Student: The target is a DUF5678 domain-containing protein from the Parcubacteria group: MSEKFIGKNIKLSLEFDRYLSKHPDTFKKIPKGACVVITVKGDDAFNRQSKILVDKTRTKTRKCIEARKEGSRWILQPSAV

The starting antibody Fv, numbered sequentially along each chain, is: VH: QVQLVQSGAEVKKPGSSVKVSCKASGGSVSLHILSWVRQAPGQGLEWMGWILSSEPVTNYAQKFQGRVIITADESSNTAYMELNSLKSEDTAVYYCAKMRVSLQLPPAPSHTLYMDIWGQGTMVTVSS VL: DIVLTQTPLSLPVSLGDQASISCRSSQSLEDGNRRNYLHWYLQKPGQSPKLLIYKVSNRASGVPDRFSGSGSGTDFTLKISRVEAEDLGVYFCSQSNIFRPPTFGAGTKLELK

This is the structural model for those sequences.
């Protein structure tokens, strides 16, 4: 994992956590026990690294959900992983 | 290997400010989370805050919110911690530390941090 | 904030003894994947702290295998199978993730009888 990916992932993780605290409807859409992979619309290099992270850290978790940042919004969708 | 070298000891009067520097070598200050931790004489460790300057992101302990300013200067590869309105209880050794991140995915939060490289410490004495 | 309680606060030993240090967390450190993120630091006299063990049981680079960590949830243990003079100092447990303030235990001073 590159240091640049790690830094951006940390920033986005903090942003998503704050977003969930303000959007309980979105929080309810996350299945309990689901892994969450963070992606950014239009950043293919970051998104590739996020998929590598899922592959490295996935143990036997049933499903991952993608949290995709699009501008100021976060879209939840099933992970293609 | 990253090394962290801090500025020298300081003696300050109550009500004044101190700015401690932490110069990195063997790596860029902007690529790491740098944490500041203090230790009063004979006491344990107390986290003050961290910075990831590349984004930027800062995070301060509630106790120091409003008194501490953590910054970084990429051109000099140096991070700084400034503590204002000093009191005698601020007498301590101040450490900078490079944090390593262990990335993980939910279901629970997640990124664990630990301090793998520490500076040598800077003694700050606050006395009348 | 997560409070870490270390016992004992002072541990007198003879060289060659086994030593065991406990760290109890006020909240479970277990994540949803049953992973526990508790770390140990050693501060030798007159020195800055140094990473000893990360993520419960992983020894940092250069740390001898006489050091071992274990535990889960709220209860964690650091063991030294055979204390050497270079092991003397103060041991701190710590927890940290990006969402909560890092916290430290009060420390355990390992010292000669």
């Amino acid at each position: 994992m590159s240091e640049k990916f790690i830094g951006k992932n940390i920033k986005l993780s903090l942003e998503f956590d704050r977003y969930l605290s303000k959007h309980p409807d979105t929080f309810k859409k996350i299945p309990k026990g689901a892994c969450v992979v963070i992606t950014v619309k239009g950043d293919d290099a970051f998104n590739r690294q996020s998929k590598i992270l899922v592959d490295k850290t996935r143990t036997k978790t049933r499903k991952c959900i993608e949290a995709r940042k699009e501008g100021s919004r976060w879209i939840l969708q099933p992970s293609a992983v | 290997q990253v090394q962290l070298v801090q500025s020298g000891a300081e003696v300050k009067k109550p009500g004044s400010s101190v700015k401690v520097s932490c110069k990195a070598s063997g790596g860029s200050v902007s690529l790491h989370i740098l944490s500041w931790v203090r230790q009063a004489p004979g006491q344990g460790l107390e986290w003050m805050g961290w910075i990831l300057s590349s984004e930027p992101v800062t995070n301060y302990a509630q106790k120091f919110q409003g008194r501490v300013i953590i910054t970084a200067d990429e051109s000099s590869n140096t991070a700084y911690m400034e503590l204002n309105s000093l009191k005698s209880e601020d007498t301590a050794v101040y450490y900078c530390a490079k944090m390593r991140v262990s990335l993980q995915l939910p279901p629970a939060p997640s990124h664990t941090l630990y301090m793998d490289i520490w500076g040598q410490g800077t003694m700050v004495t606050v006395s009348s | 904030d997560i409070v870490l309680t270390q016992t004992p606060l002072s541990l007198p030993v003879s060289l060659g003894d086994q030593a065991s240090i406990s760290c109890r967390s006020s909240q479970s450190l277990e994540d949803g994947n049953r992973r526990n993120y508790l770390h140990w630091y050693l501060q030798k006299p007159g020195q800055s702290p140094k990473l000893l063990i990360y993520k419960v049981s992983n020894r940092a680079s250069g740390v001898p295998d006489r050091f071992s960590g274990s535990g889960s949830g709220t209860d964690f243990t650091l063991k030294i199978s055979r204390v050497e003079a270079e092991d003397l100092g103060v041991y701190f447990c710590s927890q940290s993730n990006i969402f909560r303030p890092p916290t430290f235990g009060a420390g355990t001073k390992l010292e000669l009888k």

Every structure and outcome discussed here is computed rather than measured.

What does heavy P106L do?

Tutor: The modelled interaction gets stronger, making this the running best. Proline only grazes target C35, whereas leucine rests against it. Nearby, heavy L105 and A108 gain backbone hydrogen bonds to target V36 and A34, so removing proline may help the loop align with the target's strand.

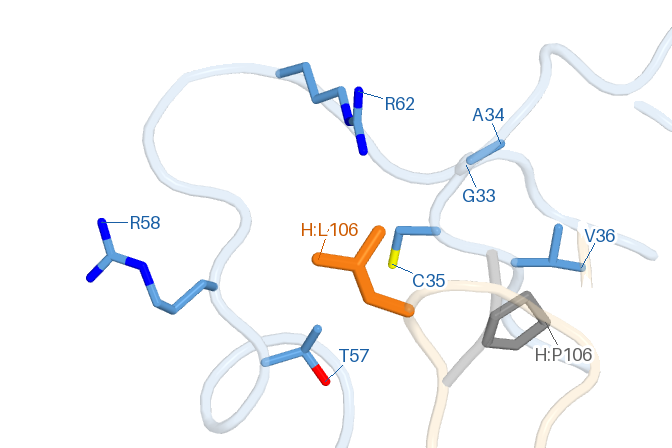
Heavy P106L near target A34, C35 and V36, with the old side chain gray, the new one orange and target residues blue. In every panel, a dashed line is a polar contact in that particular model; the discussion ignores those that don't recur across predictions.

Student: And heavy V57W?

Tutor: It is predicted to impair binding severely. Valine lies against target K11, while the tryptophan candidate cannot be placed reliably. Excess bulk is a possible cause, but there are no dependable contacts to confirm it.

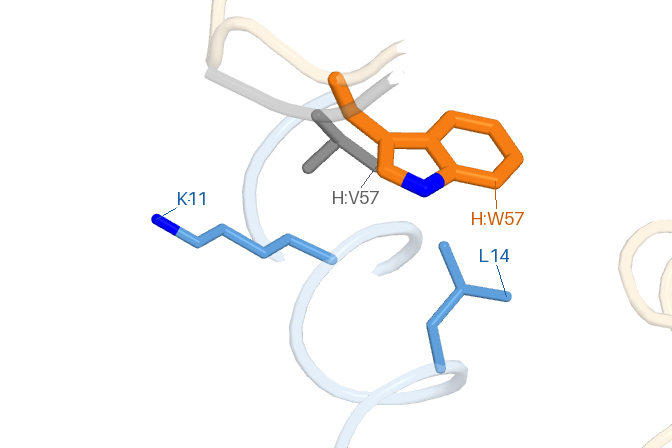
Heavy V57W beside target K11 and L14.

Student: What about heavy T58I/V101A/P107G/A108I?

Tutor: The modelled interface improves, and all four swaps carry forward. Heavy 107 trades contact with target G33 for backbone hydrogen bonds to A34 and V36, perhaps through glycine's flexibility. Heavy 108 leaves those two residues for the hydrophobic target L20. Heavy 101 loosens its contact with target I10, and heavy 58 stays clear of the interface. No single swap can take the credit.

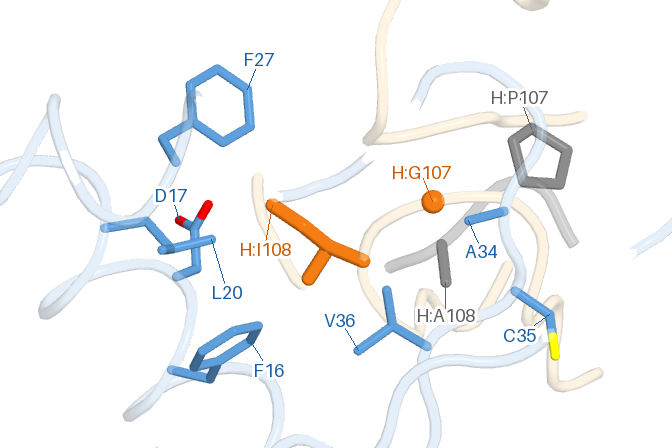
Heavy P107G/A108I near target L20, A34 and V36.

Student: How does heavy L105V/I108V with light N33T/R34K fare?

Tutor: The modelled interaction gets weaker. Both valines still reach the target, though heavy 105 loses its backbone bond to target V36. The light swaps remove a contact with target F27 and a salt bridge to target D17. Which loss matters is unresolved.

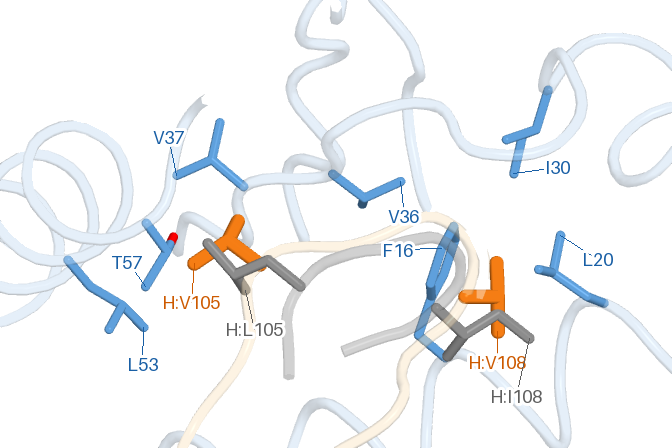
Heavy L105V/I108V near target L20, V36 and L53.

Student: What happens with heavy L31R/I33Y?

Tutor: The modelled interface deteriorates sharply. The original residues only brush target E3 and I10, and their larger replacements make fuller contact, so the contacts don't explain the decline.

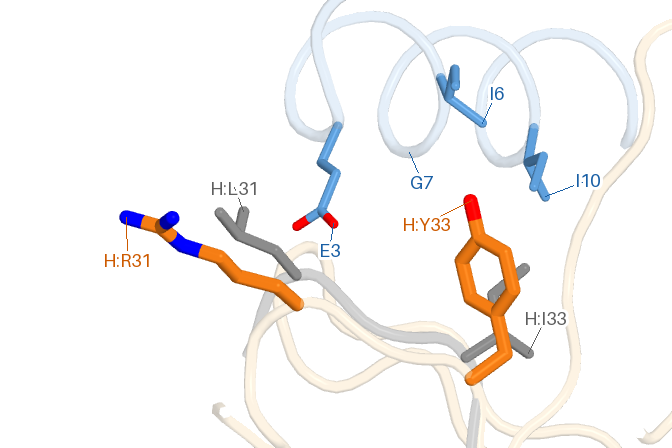
Heavy L31R/I33Y beside target E3 and I10.

Student: And heavy E55Q/L105N?

Tutor: Predicted binding is essentially unchanged, so the running best stays. Heavy Q55 keeps glutamate's contacts with target G7, K8 and K11, apart from a hydrogen bond to K8. Heavy N105 retains target T57 but loses L53 and the V36 backbone bond. This suggests that neither the charge nor the leucine is essential, though small gains elsewhere may compensate.

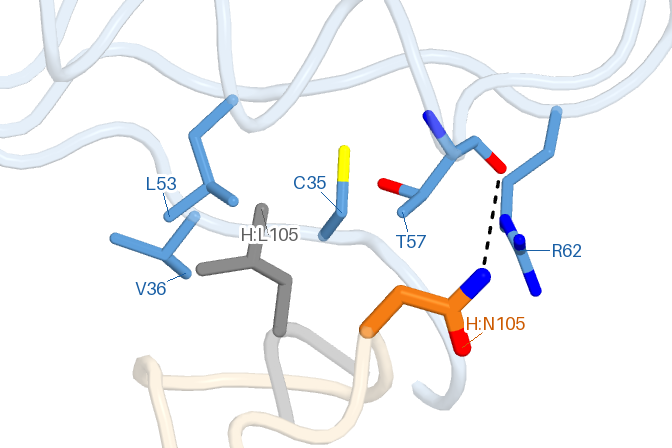
Heavy L105N near target V36, L53 and T57.

Student: What does heavy L31T/L103F give?

Tutor: This candidate is predicted to impair binding. Threonine adds a hydrogen bond to target E3, and heavy 103 exchanges target M1 for N9 while keeping L53. Those contacts offer no clear reason for the decline.

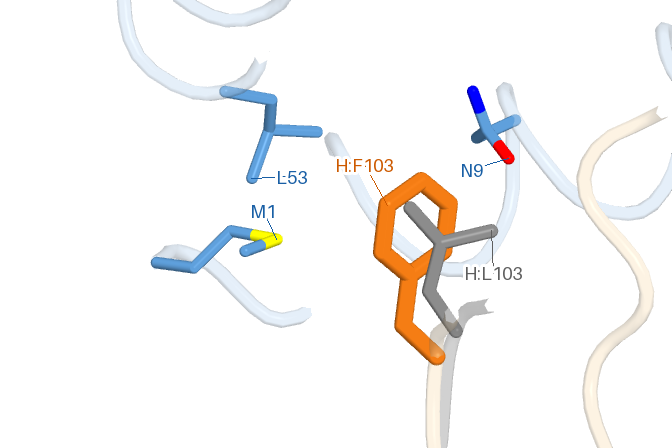
Heavy L103F among target M1, N9 and L53.

Student: How about heavy V57M?

Tutor: The modelled interaction gets weaker, although methionine keeps target K11 and also reaches L14. Taken with tryptophan, this suggests that the position suits a compact side chain.

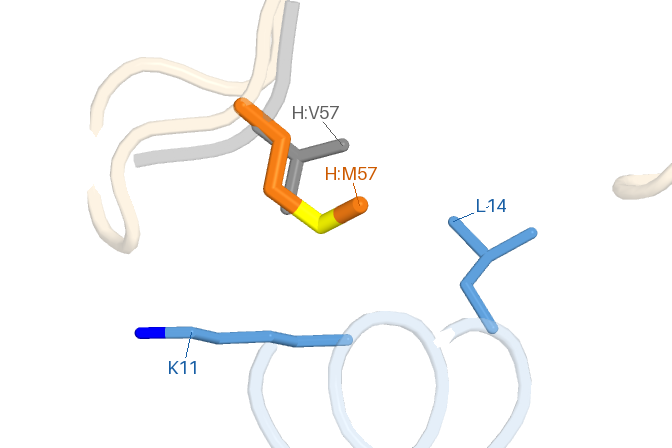
Heavy V57M beside target K11 and L14.

Student: What comes of heavy Q104V/H111Y?

Tutor: The pair is predicted to improve binding and joins the running best. Like histidine, heavy Y111 hydrogen-bonds to target N9 and touches I10, but its larger ring also lies against I6 and N9. Heavy I108 gains target S13 and D17, while heavy L105 loses its target V36 bond and L53 contact. Heavy 104 has no lasting contact either way, so tyrosine is the likelier contributor, though it isn't tested alone.

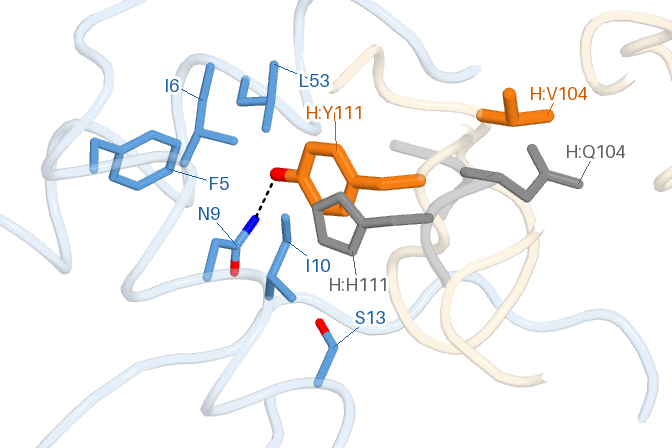
Heavy Q104V/H111Y with target I6, N9 and I10.

Student: And light F99R?

Tutor: The modelled interface deteriorates. Phenylalanine spans target S13, L14 and D17, whereas arginine keeps only D17, forming a salt bridge. The charge pair apparently cannot replace a ring covering this stretch of helix.

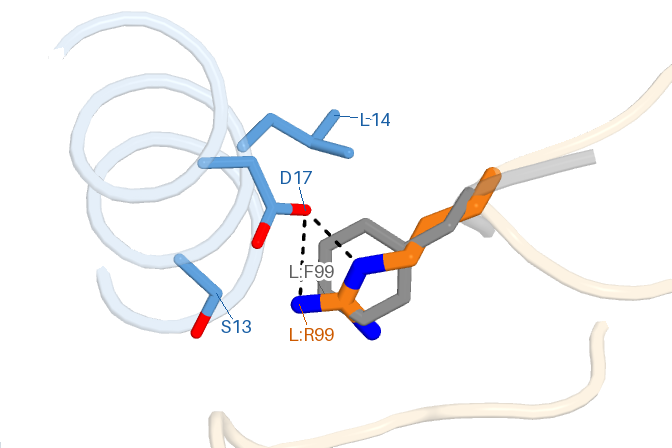
Light F99R beside target S13, L14 and D17.

Student: What about heavy H32G/L34I?

Tutor: The modelled interaction holds about steady, and neither swap is kept. Heavy 32 skims target E3 before and after, and heavy 34 makes no persistent contact. Heavy S30 gains a hydrogen bond to target E3, while heavy E55 loses its hydrogen bond to target K11 and its contact with G7.

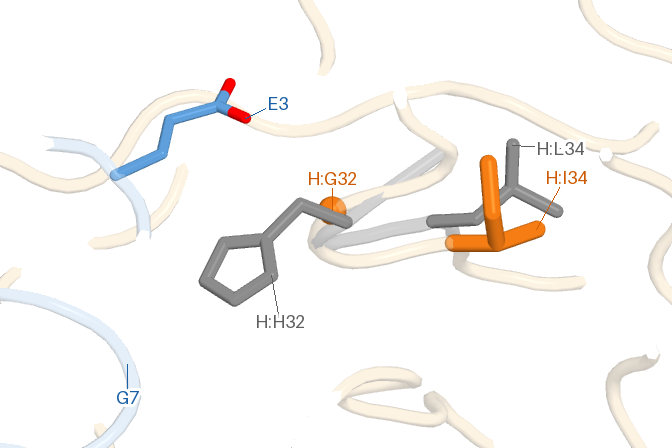
Heavy H32G/L34I with target E3 and G7.

Student: And heavy H32G/G107P?

Tutor: Here the modelled interaction gets weaker. Heavy 32 still skims target E3, and proline preserves the backbone bond to target V36. Since heavy H32G looks harmless in the previous candidate, proline is the likelier cause. Its rigidity may shift the loop, as heavy I108 loses target S13.

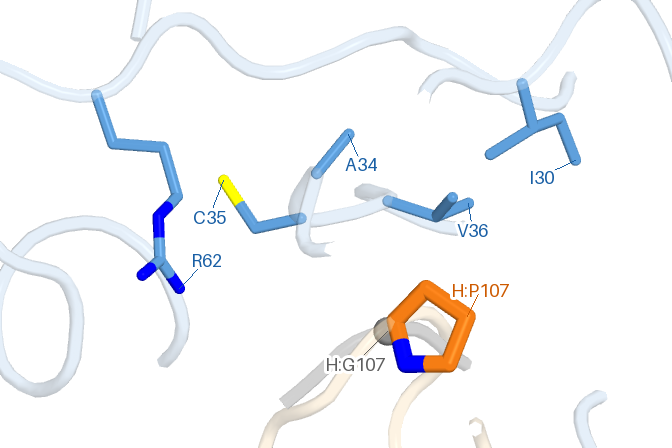
Heavy G107P near target A34, C35 and V36.

Student: How does heavy H32G/G107T with light R34G/F99R fare?

Tutor: It is predicted to impair binding greatly. Light R99 again gives up target S13 and L14 for the D17 salt bridge. Heavy T107 keeps the bond to target V36, and light 34 loses only a faint touch on target T57. Several costs may add up, but their shares are unknown.

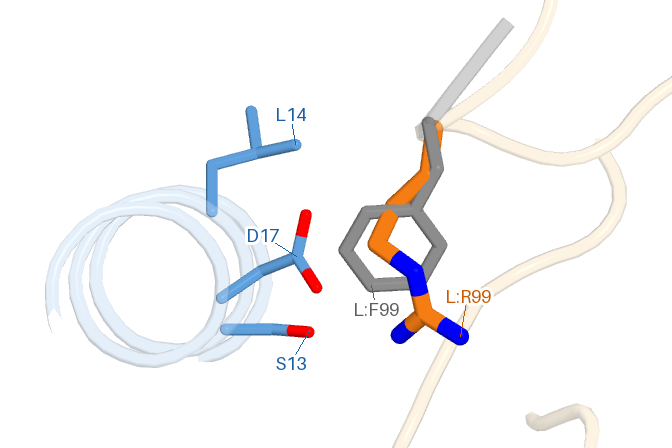
Light F99R with target S13, L14 and D17.

Student: What does heavy H32L/G107R/P109A/Y111L do?

Tutor: The modelled interface deteriorates badly. Heavy R107 keeps the bond to target V36, but heavy 109 loses its backbone bond to target S13 and most of its contact with I38. Heavy L111 retains only target I10, lacking tyrosine's ring and hydroxyl. These losses plausibly matter more than heavy 32 drifting from target E3.

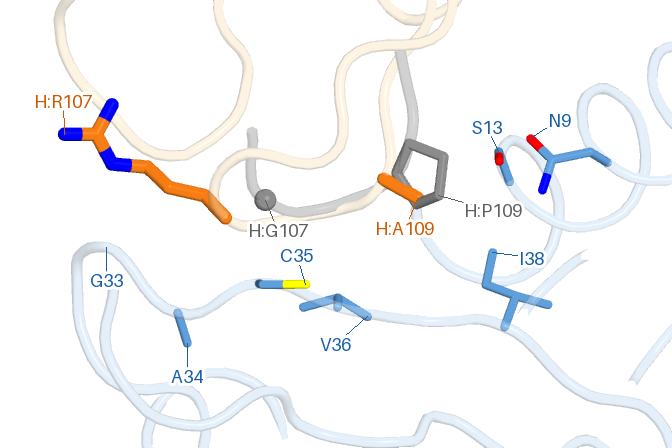
Heavy G107R/P109A near target S13, V36 and I38.

Student: And heavy H32G/G107P/Y111H with light F99Y?

Tutor: The modelled interaction gets weaker. Histidine keeps the hydrogen bond to target N9 but no longer reaches I6, and light Y99 loses target S13. Heavy H32G/G107P is already unfavorable, so neither ring swap can be blamed separately.

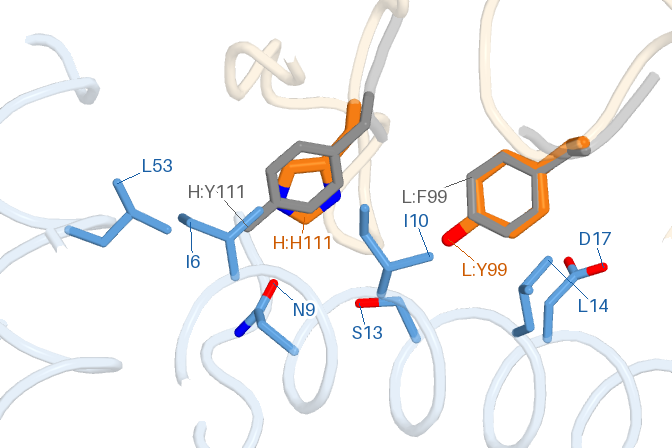
Heavy Y111H and light F99Y near target I6, N9, S13 and L14.

Student: Which design is best overall?

Tutor: The one carrying heavy T58I/V101A/Q104V/P106L/P107G/A108I/H111Y, with the light chain unchanged. Its modelled interaction is far stronger than the starting design's, and its interface is confidently predicted. Its sequence is: VH: QVQLVQSGAEVKKPGSSVKVSCKASGGSVSLHILSWVRQAPGQGLEWMGWILSSEPVINYAQKFQGRVIITADESSNTAYMELNSLKSEDTAVYYCAKMRASLVLLGIPSYTLYMDIWGQGTMVTVSS VL: DIVLTQTPLSLPVSLGDQASISCRSSQSLEDGNRRNYLHWYLQKPGQSPKLLIYKVSNRASGVPDRFSGSGSGTDFTLKISRVEAEDLGVYFCSQSNIFRPPTFGAGTKLELK

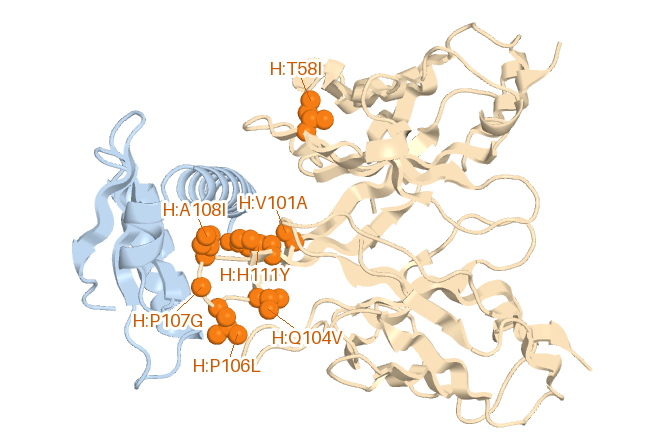
The final complex, with the target pale blue, the binder pale orange and side chains that differ from the start as orange spheres.

Student: So what does this target want from a binder?

Tutor: The predictions favor a heavy CDR3 loop that pairs its backbone with the target's strand and covers the neighboring helix. That means flexible glycine at heavy 107 beside target V36, and leucine rather than proline at heavy 106. Hydrophobic heavy I108 meets target S13, F16 and D17, heavy P109 meets target S13 and I38, and heavy L103 meets target L53. Heavy 111 appears to suit a ring that can also hydrogen-bond, against target I6, N9 and I10. Most of these preferences are inferred from combined swaps.

Along the helix, the predictions favor nonpolar heavy L52 and light I98 around target I10, and aromatic light F99 over target S13, L14 and D17. Near target K11, they favor a polar residue at heavy 55 and compact valine at heavy 57.

They disfavor bulk at heavy 57, larger residues at heavy 31 and 33 together, proline at heavy 107, and trading the ring at light 99 for a salt bridge.